# Shaping an antibody against YedF

The starting design is an antibody Fv that sits against a largely helical surface of the sulfurtransferase-like selenium metabolism protein YedF. The structures and binding effects described here are all computed, and none has been measured.

Target sequence: MIRNVVLLTNTIIGSNDDPELGEKLILSFIYSLCNSPDDDLPSHIILYSKAAKLVTINDQLCTHFLELQHRKVSILVCGTCLDYYDIKKLLFGKVSNMLEIVSILNNSTKVIKP

Starting heavy and light chains: VH: QVQLVQSGAEVKKPGSSVKVSCKASGGSFKNDSISWVRQAPGQGLEWMGWIIAFYGLANYAQKFQGRVIITADESSNTAYMELNSLKSEDTAVYYCAKMVLIVDEDDDDLPVPALQIWGQGTMVTVSS VL: DIVLTQTPLSLPVSLGDQASISCRSSQSLDSGRHPVYYHWYLQKPGQSPKLLIYKASNRFSGVPDRFSGSGSGTDFTLKISRVEAEDLGVYFCSQMYLFRQLTFGAGTKLELK

Predicted structure:
Amino acid sequence: MIRNVVLLTNTIIGSNDDPELGEKLILSFIYSLCNSPDDDLPSHIILYSKAAKLVTINDQLCTHFLELQHRKVSILVCGTCLDYYDIKKLLFGKVSNMLEIVSILNNSTKVIKP
Amino acid sequence: QVQLVQSGAEVKKPGSSVKVSCKASGGSFKNDSISWVRQAPGQGLEWMGWIIAFYGLANYAQKFQGRVIITADESSNTAYMELNSLKSEDTAVYYCAKMVLIVDEDDDDLPVPALQIWGQGTMVTVSS
Amino acid sequence: DIVLTQTPLSLPVSLGDQASISCRSSQSLDSGRHPVYYHWYLQKPGQSPKLLIYKASNRFSGVPDRFSGSGSGTDFTLKISRVEAEDLGVYFCSQMYLFRQLTFGAGTKLELK
């Protein structure tokens, strides 16, 4: 069932002018999702544009995404973006395409873009 | 290559506190998870808690809740474990250890977290 | 509270022997909100623990193929097909409930007869 969808378009939250803050904010946001009740979890997290690089980051943020995936959050990454960045190995998530992503967004209850 | 270097041995009296440091060399703690594990003489390993240095949030084993404070200083690449109200049974070697994700070359396997990098240990002796 | 019970606590061997170490968890966390991982560590005298087997059955980089791990649920086994002198030390099983809880067994001392 498609409910709330989280759309990420960057490897940080906020301005690229404040990258240390942005790194703290994305870590805090994803960790806070992990601490939410199952009923409050998004059904999907979509990694689009520069956010596709998140699937390569081997640190604590990856462990939080793995927890969400274990709890049945569908983590999808744009295949066009993966090709652009020449990303071949995903630490988490599944490859998706624009047709599927648009369908999910259109059928969502709410899209959250932090 | 990342190494964890801990502060030196300490001798403490019952009722006092100890603060052990754990410094990363050859790398950074920035987005890393650091655990603290102790080992009493001739005994097994006992997990005390962990911290994400950049996030500043620590989680503690129930046995140590209220007695242990785990902190980190990003500017110095150093994590700290402070244990209060020391008792003789707190005599142990205290280790810090970094969680690292194992990425298997076999496709389809998800990354696996494990404590791969350990400090050399810090002996804390609590005696009258 | 999770308890990991290792048997035996002491395992005297001769070089070349087979060795088998068991680990049993007091409860499974497989249905919990976080992934659960079972690892084996080896601690040689005077050294820090080192990762040996991860996720029950996978040898960590550089671990000889005479080491094998198996098991699922709450029962796990580490086997050494032919013990060598460098294998002596204390073996710990562990249950990692991803950053919420980490539990170690009491250890099994592998030592010469």
């Amino acid at each position: 069932m498609i409910r709330n969808v989280v759309l990420l378009t960057n490897t940080i939250i906020g301005s690229n002018d404040d990258p240390e803050l942005g790194e703290k904010l994305i870590l805090s946001f994803i960790y806070s999702l992990c601490n939410s009740p199952d009923d409050d979890l998004p059904s999907h997290i979509i990694l689009y544009s520069k956010a596709a690089k998140l699937v390569t980051i081997n640190d604590q943020l990856c462990t939080h995404f793995l927890e969400l995936q274990h709890r049945k959050v569908s983590i999808l990454v744009c295949g066009t973006c993966l090709d652009y960045y020449d990303i071949k190995k995903l630490l988490f998530g599944k490859v998706s395409n624009m047709l599927e992503i648009v369908s999910i967004l259109n059928n969502s209850t709410k899209v959250i873009k932090p | 290559q990342v190494q964890l270097v801990q502060s030196g041995a300490e001798v403490k009296k019952p009722g006092s506190s100890v603060k052990v440091s754990c410094k990363a060399s050859g790398g950074s703690f920035k987005n890393d998870s650091i655990s603290w594990v102790r080992q009493a003489p001739g005994q097994g390993l006992e997990w005390m808690g962990w911290i994400i240095a950049f996030y500043g949030l620590a989680n503690y084993a129930q046995k140590f809740q209220g007695r242990v404070i785990i902190t980190a200083d990003e500017s110095s690449n150093t994590a700290y474990m402070e244990l209060n109200s020391l008792k003789s049974e707190d005599t142990a070697v205290y280790y810090c250890a970094k969680m690292v994700l194992i990425v298997d070359e076999d496709d389809d396997d998800l990354p696996v977290p494990a404590l791969q990098i350990w400090g050399q240990g810090t002996m804390v002796t609590v005696s009258s | 509270d999770i308890v990991l019970t290792q048997t035996p606590l002491s395992l005297p061997v001769s070089l070349g022997d087979q060795a088998s170490i068991s680990c049993r968890s007091s409860q499974s966390l497989d249905s919990g909100r976080h992934p659960v991982y079972y690892h084996w560590y080896l601690q040689k005298p005077g050294q820090s623990p080192k990762l040996l087997i991860y996720k029950a059955s996978n040898r960590f980089s550089g671990v000889p193929d005479r080491f094998s791990g198996s098991g699922s649920g709450t029962d796990f086994t580490l086997k050494i097909s032919r013990v060598e002198a460098e294998d002596l030390g204390v073996y710990f099983c562990s249950q990692m409930y991803l950053f919420r809880q980490l539990t170690f067994g009491a250890g099994t001392k592998l030592e010469l007869k």

Residues are numbered sequentially along each chain, without an antibody numbering scheme.

In CDR-H1, heavy K30 forms a salt bridge with target E23, and heavy N31 hydrogen-bonds to target D59 and Q60. In CDR-H2, heavy F54, Y55 and L57 cover the target from E20 to Y31. In CDR-H3, heavy L101, V103, L110 and P111 lie across target N58, C62, T63, L66 and L91. The light chain's CDR-L1 meets target E67, H70 and R71, while CDR-L3 reaches target N35, Q60 and T63. This design is the running best until a candidate beats it.

## Heavy L101Y + heavy P111Y + light P35K + light R100H

Which direction does predicted binding move with these changes? Sharply downward. Heavy L101 and P111 rest against the target around C62 and L66, light P35 touches target E67 and H70, and light R100 hydrogen-bonds to target N35. The candidate has no reliable placement, so its contacts cannot be read. The tyrosines may crowd CDR-H3, but no change can be singled out.

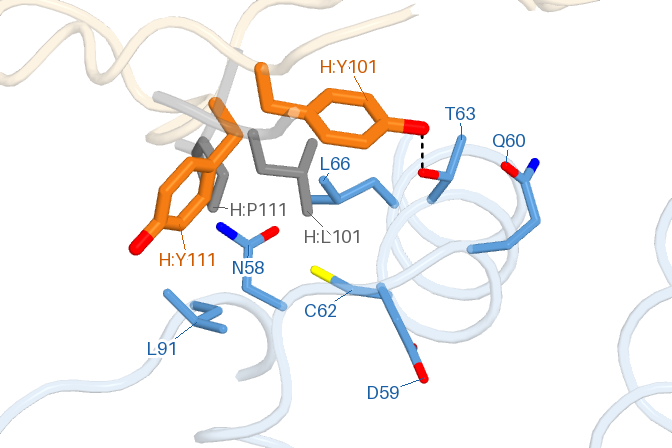
Heavy L101Y + heavy P111Y near target C62, L66 and L91, with old side chains gray, new ones orange and target residues blue. Throughout, dashed lines are the polar contacts of just the one model drawn; the text goes by what most predictions agree on, which may be fewer bonds.

## Heavy S33P + heavy Y55F + heavy L110V + light R33H

Is the modelled interaction likely to be reinforced by this set? No, it is likely to be badly undermined. Light R33 hydrogen-bonds to the backbone of target S36, heavy Y55 covers target L27, S28 and Y31, heavy L110 meets target L66, and heavy S33 grazes target Q60. With all of them replaced, the docking becomes too uncertain to reveal a cause.

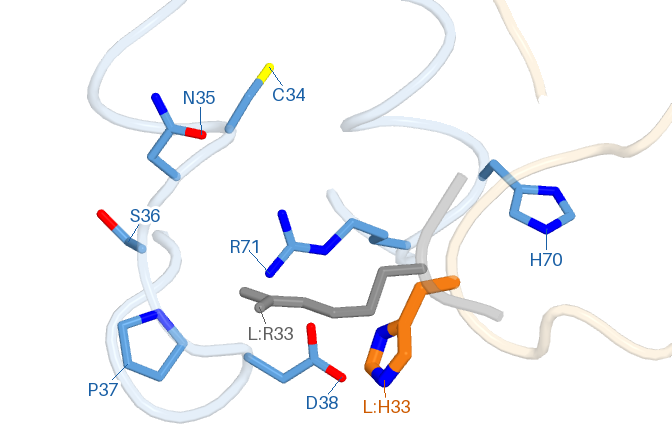
Light R33H near target S36, D38, H70 and R71.

## Heavy L101W + light R33S

Would swapping the running best for this candidate improve predicted binding? No, it is a large setback, with no dependable bound structure. Tryptophan may be too bulky for the leucine's place beside target N58, C62 and T63. Serine may also be too short to reach the backbone of target S36 as arginine does.

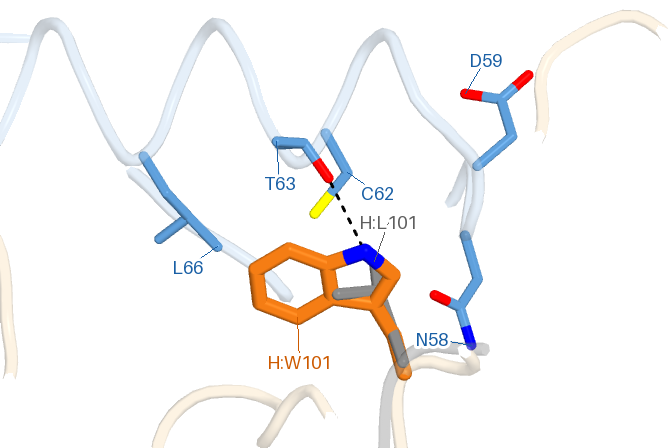
Heavy L101W near target N58, C62 and T63.

## Heavy S33Y + heavy D104S + heavy P111I + light D30E

If these changes were adopted, would they be worth keeping for binding? No, computed binding declines steeply and the placement becomes unclear. Heavy S33 and D104 only brush target Q60 and K89, respectively, and light D30 has no lasting contact. Heavy P111 alone is firmly engaged, against target L66 and L91. That makes its replacement a suspect, though a tyrosine at heavy 33 could also crowd the interface.

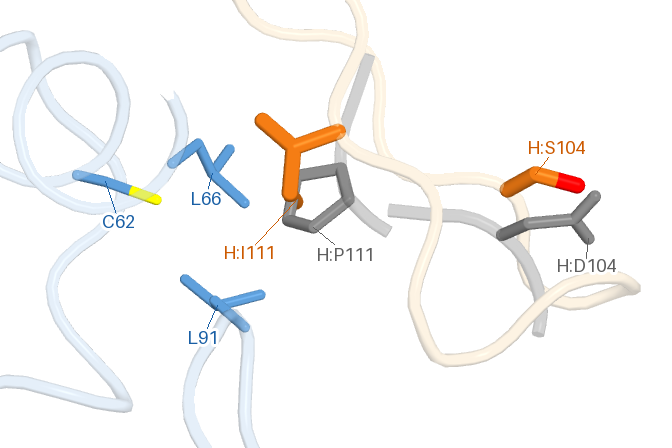
Heavy P111I + heavy D104S with target C62, L66 and L91.

## Heavy F54Y + heavy P111L

Which way does predicted binding go with this pair? Far downward, leaving no trustworthy geometry. Tyrosine adds a hydroxyl to the ring lying against target E20, E23 and K24. Leucine keeps heavy 111 hydrophobic but removes proline's backbone constraint, which may help shape CDR-H3. Either change could be responsible.

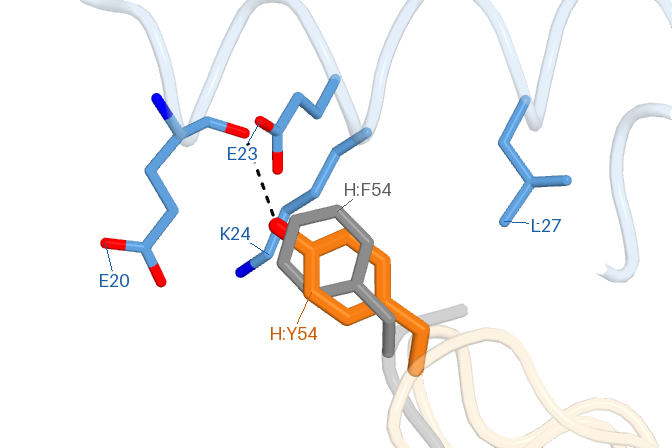
Heavy F54Y near target E20, E23, K24 and L27.

## Heavy Y55L + light R33K

Are these changes likely to reinforce the modelled interaction? Yes, and both are carried into a new running best. Leucine keeps the tyrosine's contacts with target L27 and S28 but gives up target Y31, which heavy W50 now meets. Lysine loses the hydrogen bond to target S36 and only skims target H70 and R71, perhaps easing the repulsion between light R33 and target R71.

Elsewhere, heavy S33 gains a backbone hydrogen bond to target Q60 and heavy L101 reaches target L66. Light P35 leaves target E67, and light F99 leaves target Q60. The benefit may come from this resettling, and it belongs to the pair.

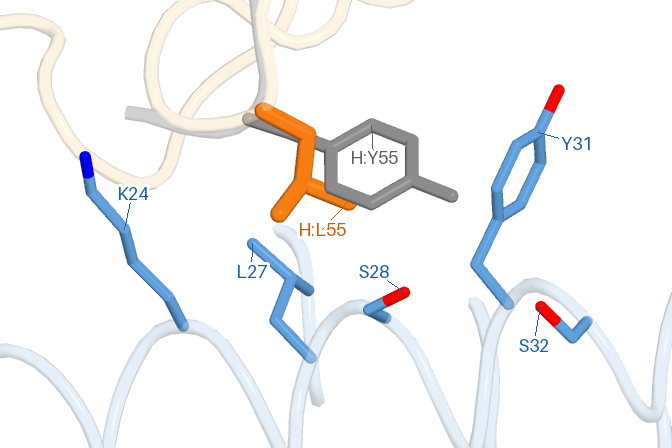
Heavy Y55L near target L27, S28 and Y31.

## Heavy S33T + heavy L101Y

Would trading the running best for this candidate improve predicted binding? No, it is a major setback, and no convincing complex emerges. Heavy S33 now hydrogen-bonds to target Q60, where threonine's extra methyl may not fit. Heavy L101 nestles against target N58, C62 and L66. An aromatic there again accompanies a steep drop, suggesting limited room.

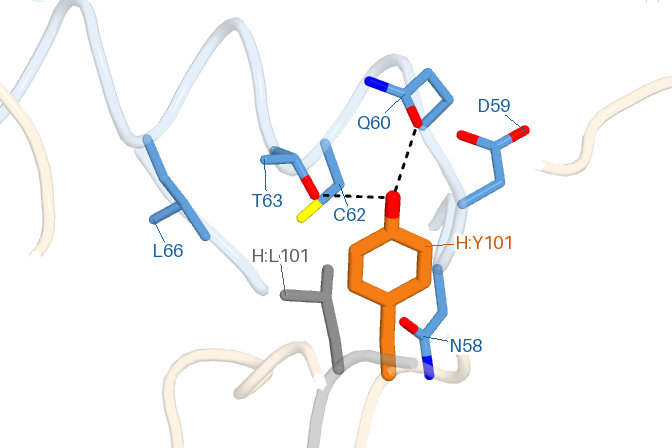
Heavy L101Y near target N58, C62 and L66.

## Heavy W50I + heavy F54W + light K33A + light R100K

If adopted, would this set be worth keeping? No, predicted binding declines. Isoleucine at heavy 50 loses target Y31, and tryptophan at heavy 54, despite its size, loses target L27. Alanine at light 33 remains at the fringe. Lysine at light 100 keeps the positive charge but loses arginine's hydrogen bond to target N35 and salt bridge to target E67.

The salt bridge from heavy K30 to target E23 also goes. Added contacts from light P35 and F99 apparently do not compensate.

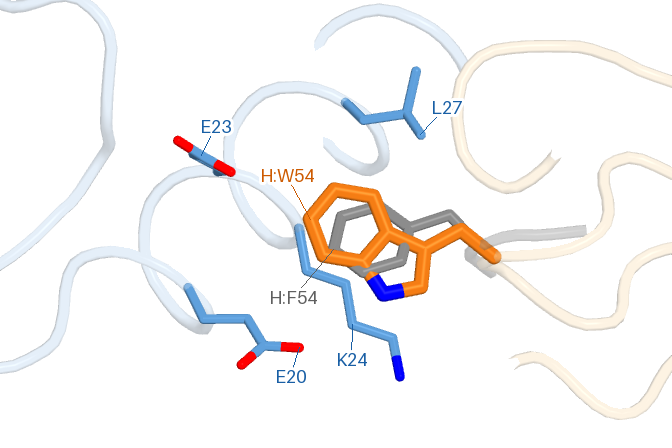
Heavy F54W near target E20, E23, K24 and L27.

## Heavy N31H + heavy F54L

Which direction does computed binding take with these changes? Upward, making this the running best. Histidine gives up asparagine's hydrogen bond to target D59 but keeps the backbone-to-backbone bond with target Q60. Leucine holds target E23, K24 and L27 while releasing target E20. Heavy E74 also no longer sits close to target E20, so relief of repulsion between these acids may contribute. Neither change is tested alone.

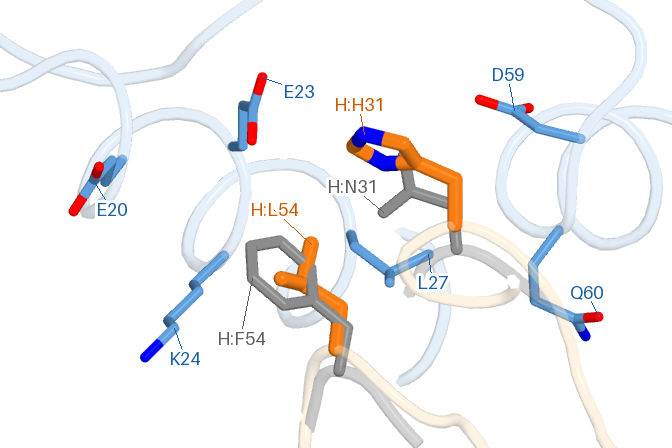
Heavy F54L + heavy N31H near target E23, K24, L27, D59 and Q60.

## Heavy P111G + light P35E

Is this pair likely to reinforce the predicted interaction? No, it is likely to undermine it. Glycine makes only faint contact with target L66 and L91, where proline sits snugly, and it may loosen the loop. Glutamate at light 35 keeps the contact with target H70 but could bring a like charge near target E67. The lost hydrophobic packing is the more visible explanation.

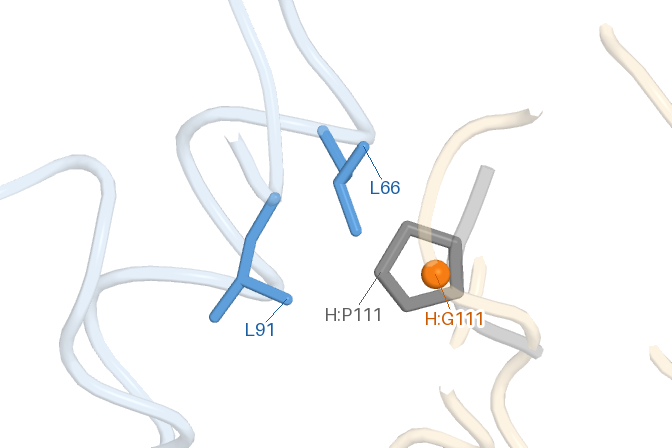
Heavy P111G near target L66 and L91.

## Heavy I52R + heavy L55I

Would replacing the running best with this candidate improve modelled binding? No, it is a setback. Arginine gains a hydrogen bond to target Y31 and still touches target Q60, but it loses isoleucine's contact with target L27. Heavy S33 also loses a hydrogen bond to target Q60. Isoleucine at heavy 55 meets target K24, L27 and S28 just as leucine does. A charged group in a partly nonpolar site may cost more than its new bond returns.

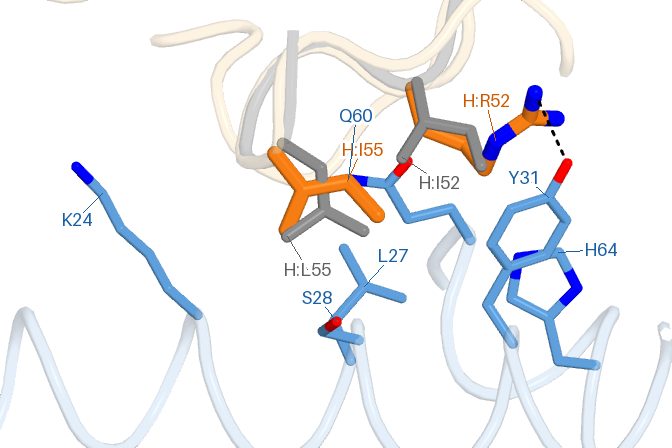
Heavy L55I + heavy I52R near target K24, L27, S28, Y31 and Q60.

## Heavy H31Q + heavy W50H + heavy I52V + heavy P111Y

Would these changes be worth keeping if adopted? No, predicted binding falls a long way, and the Fv has no credible position. Heavy H31 bonds to target Q60 through its backbone, while heavy W50 is only loosely engaged. Valine shortens the side chain against target L27, Y31 and Q60, and tyrosine replaces the proline against target L66 and L91. The cause remains unresolved.

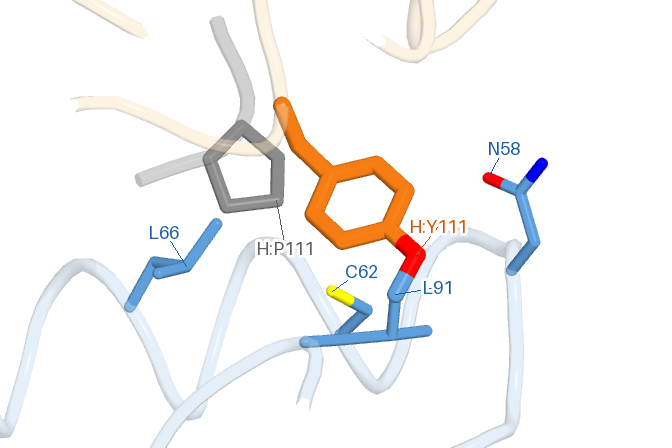
Heavy P111Y near target C62, L66 and L91.

## Heavy D32S + heavy D104S + light P35L + light R100M

Which direction does predicted binding move with this set? Upward, and all these changes enter the running best. Proline at light 35 touches only target H70, whereas leucine spreads over target L66, E67 and H70 and forms a backbone hydrogen bond to target E67. Proline lacks the backbone NH needed to donate such a bond.

Heavy S104 gains a backbone hydrogen bond to target K89, and heavy D107 forms a salt bridge with the same lysine. Heavy S32 makes little contact but removes a negative charge near target D59. These gains seem to outweigh light M100 giving up arginine's bonds to target C34, N35 and E67, and heavy L101 leaving target L66. Heavy D104S also appears in an earlier, much poorer candidate, so its company evidently matters.

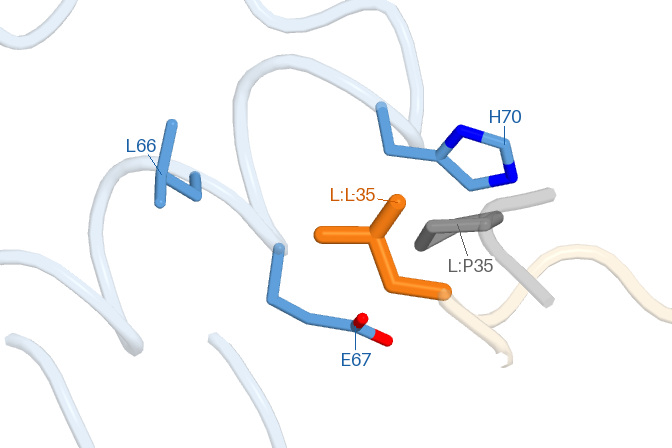
Light P35L near target L66, E67 and H70.

## Light L98H + light F99K

Are these changes likely to reinforce the computed interaction? No, they are likely to weaken it. Light L98 rests on target T63, and histidine has no stable contact. Light F99 spans target C34, T63, H64 and E67, while lysine merely brushes target N35. Polar side chains appear unable to replace this nonpolar cover.

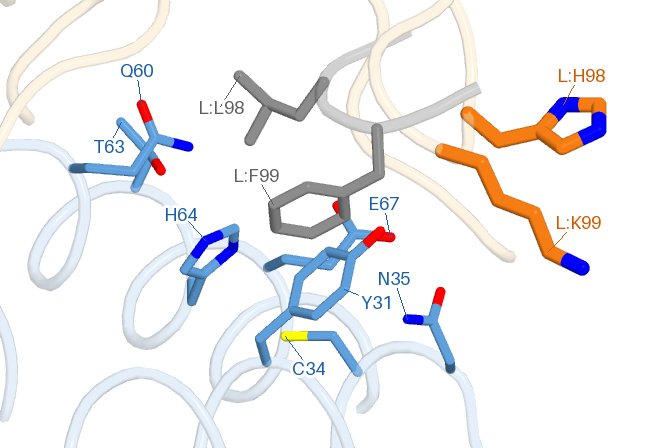
Light F99K + light L98H near target C34, N35, T63, H64 and E67.

## What does YedF want from a binder?

The best design overall carries heavy N31H + D32S + F54L + Y55L + D104S and light R33K + P35L + R100M. It is predicted to bind far better than the start, with a confidently modelled interface.

Final heavy and light chains: VH: QVQLVQSGAEVKKPGSSVKVSCKASGGSFKHSSISWVRQAPGQGLEWMGWIIALLGLANYAQKFQGRVIITADESSNTAYMELNSLKSEDTAVYYCAKMVLIVSEDDDDLPVPALQIWGQGTMVTVSS VL: DIVLTQTPLSLPVSLGDQASISCRSSQSLDSGKHLVYYHWYLQKPGQSPKLLIYKASNRFSGVPDRFSGSGSGTDFTLKISRVEAEDLGVYFCSQMYLFMQLTFGAGTKLELK

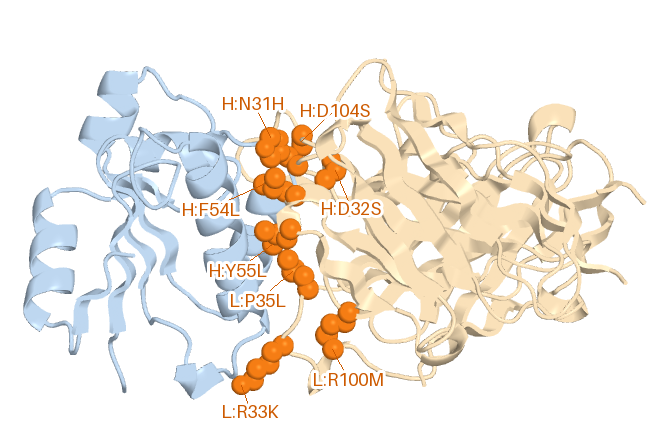
The whole final complex, with the target pale blue, the binder pale orange and side chains that differ from the start as orange spheres.

Because the changes come in groups, preferences at single positions are inferences. Along the target helix from E23 to Y31, the predictions favor aliphatic side chains: isoleucine at heavy 52 and leucine at heavy 54 and 55. Across target C62, T63, L66 and L91, they favor keeping heavy L101 and P111, flanked by heavy V103 and L110. Light L35, L98 and F99 extend this nonpolar cover from target T63 to H70.

Polar contacts surround these patches. Heavy H31 and a small serine at heavy 33 hydrogen-bond to target Q60, heavy S104 to target K89, and light H34 and L35 to target E67. Salt bridges join heavy K30 to target E23, heavy D107 to target K89, and light K33 to target D38.

The predictions disfavor aromatics at heavy 101, larger rings at heavy 54, and replacing heavy S33 or P111. They also argue against charged side chains at heavy 52, light 35 and light 99, where nonpolar packing appears to serve this target better.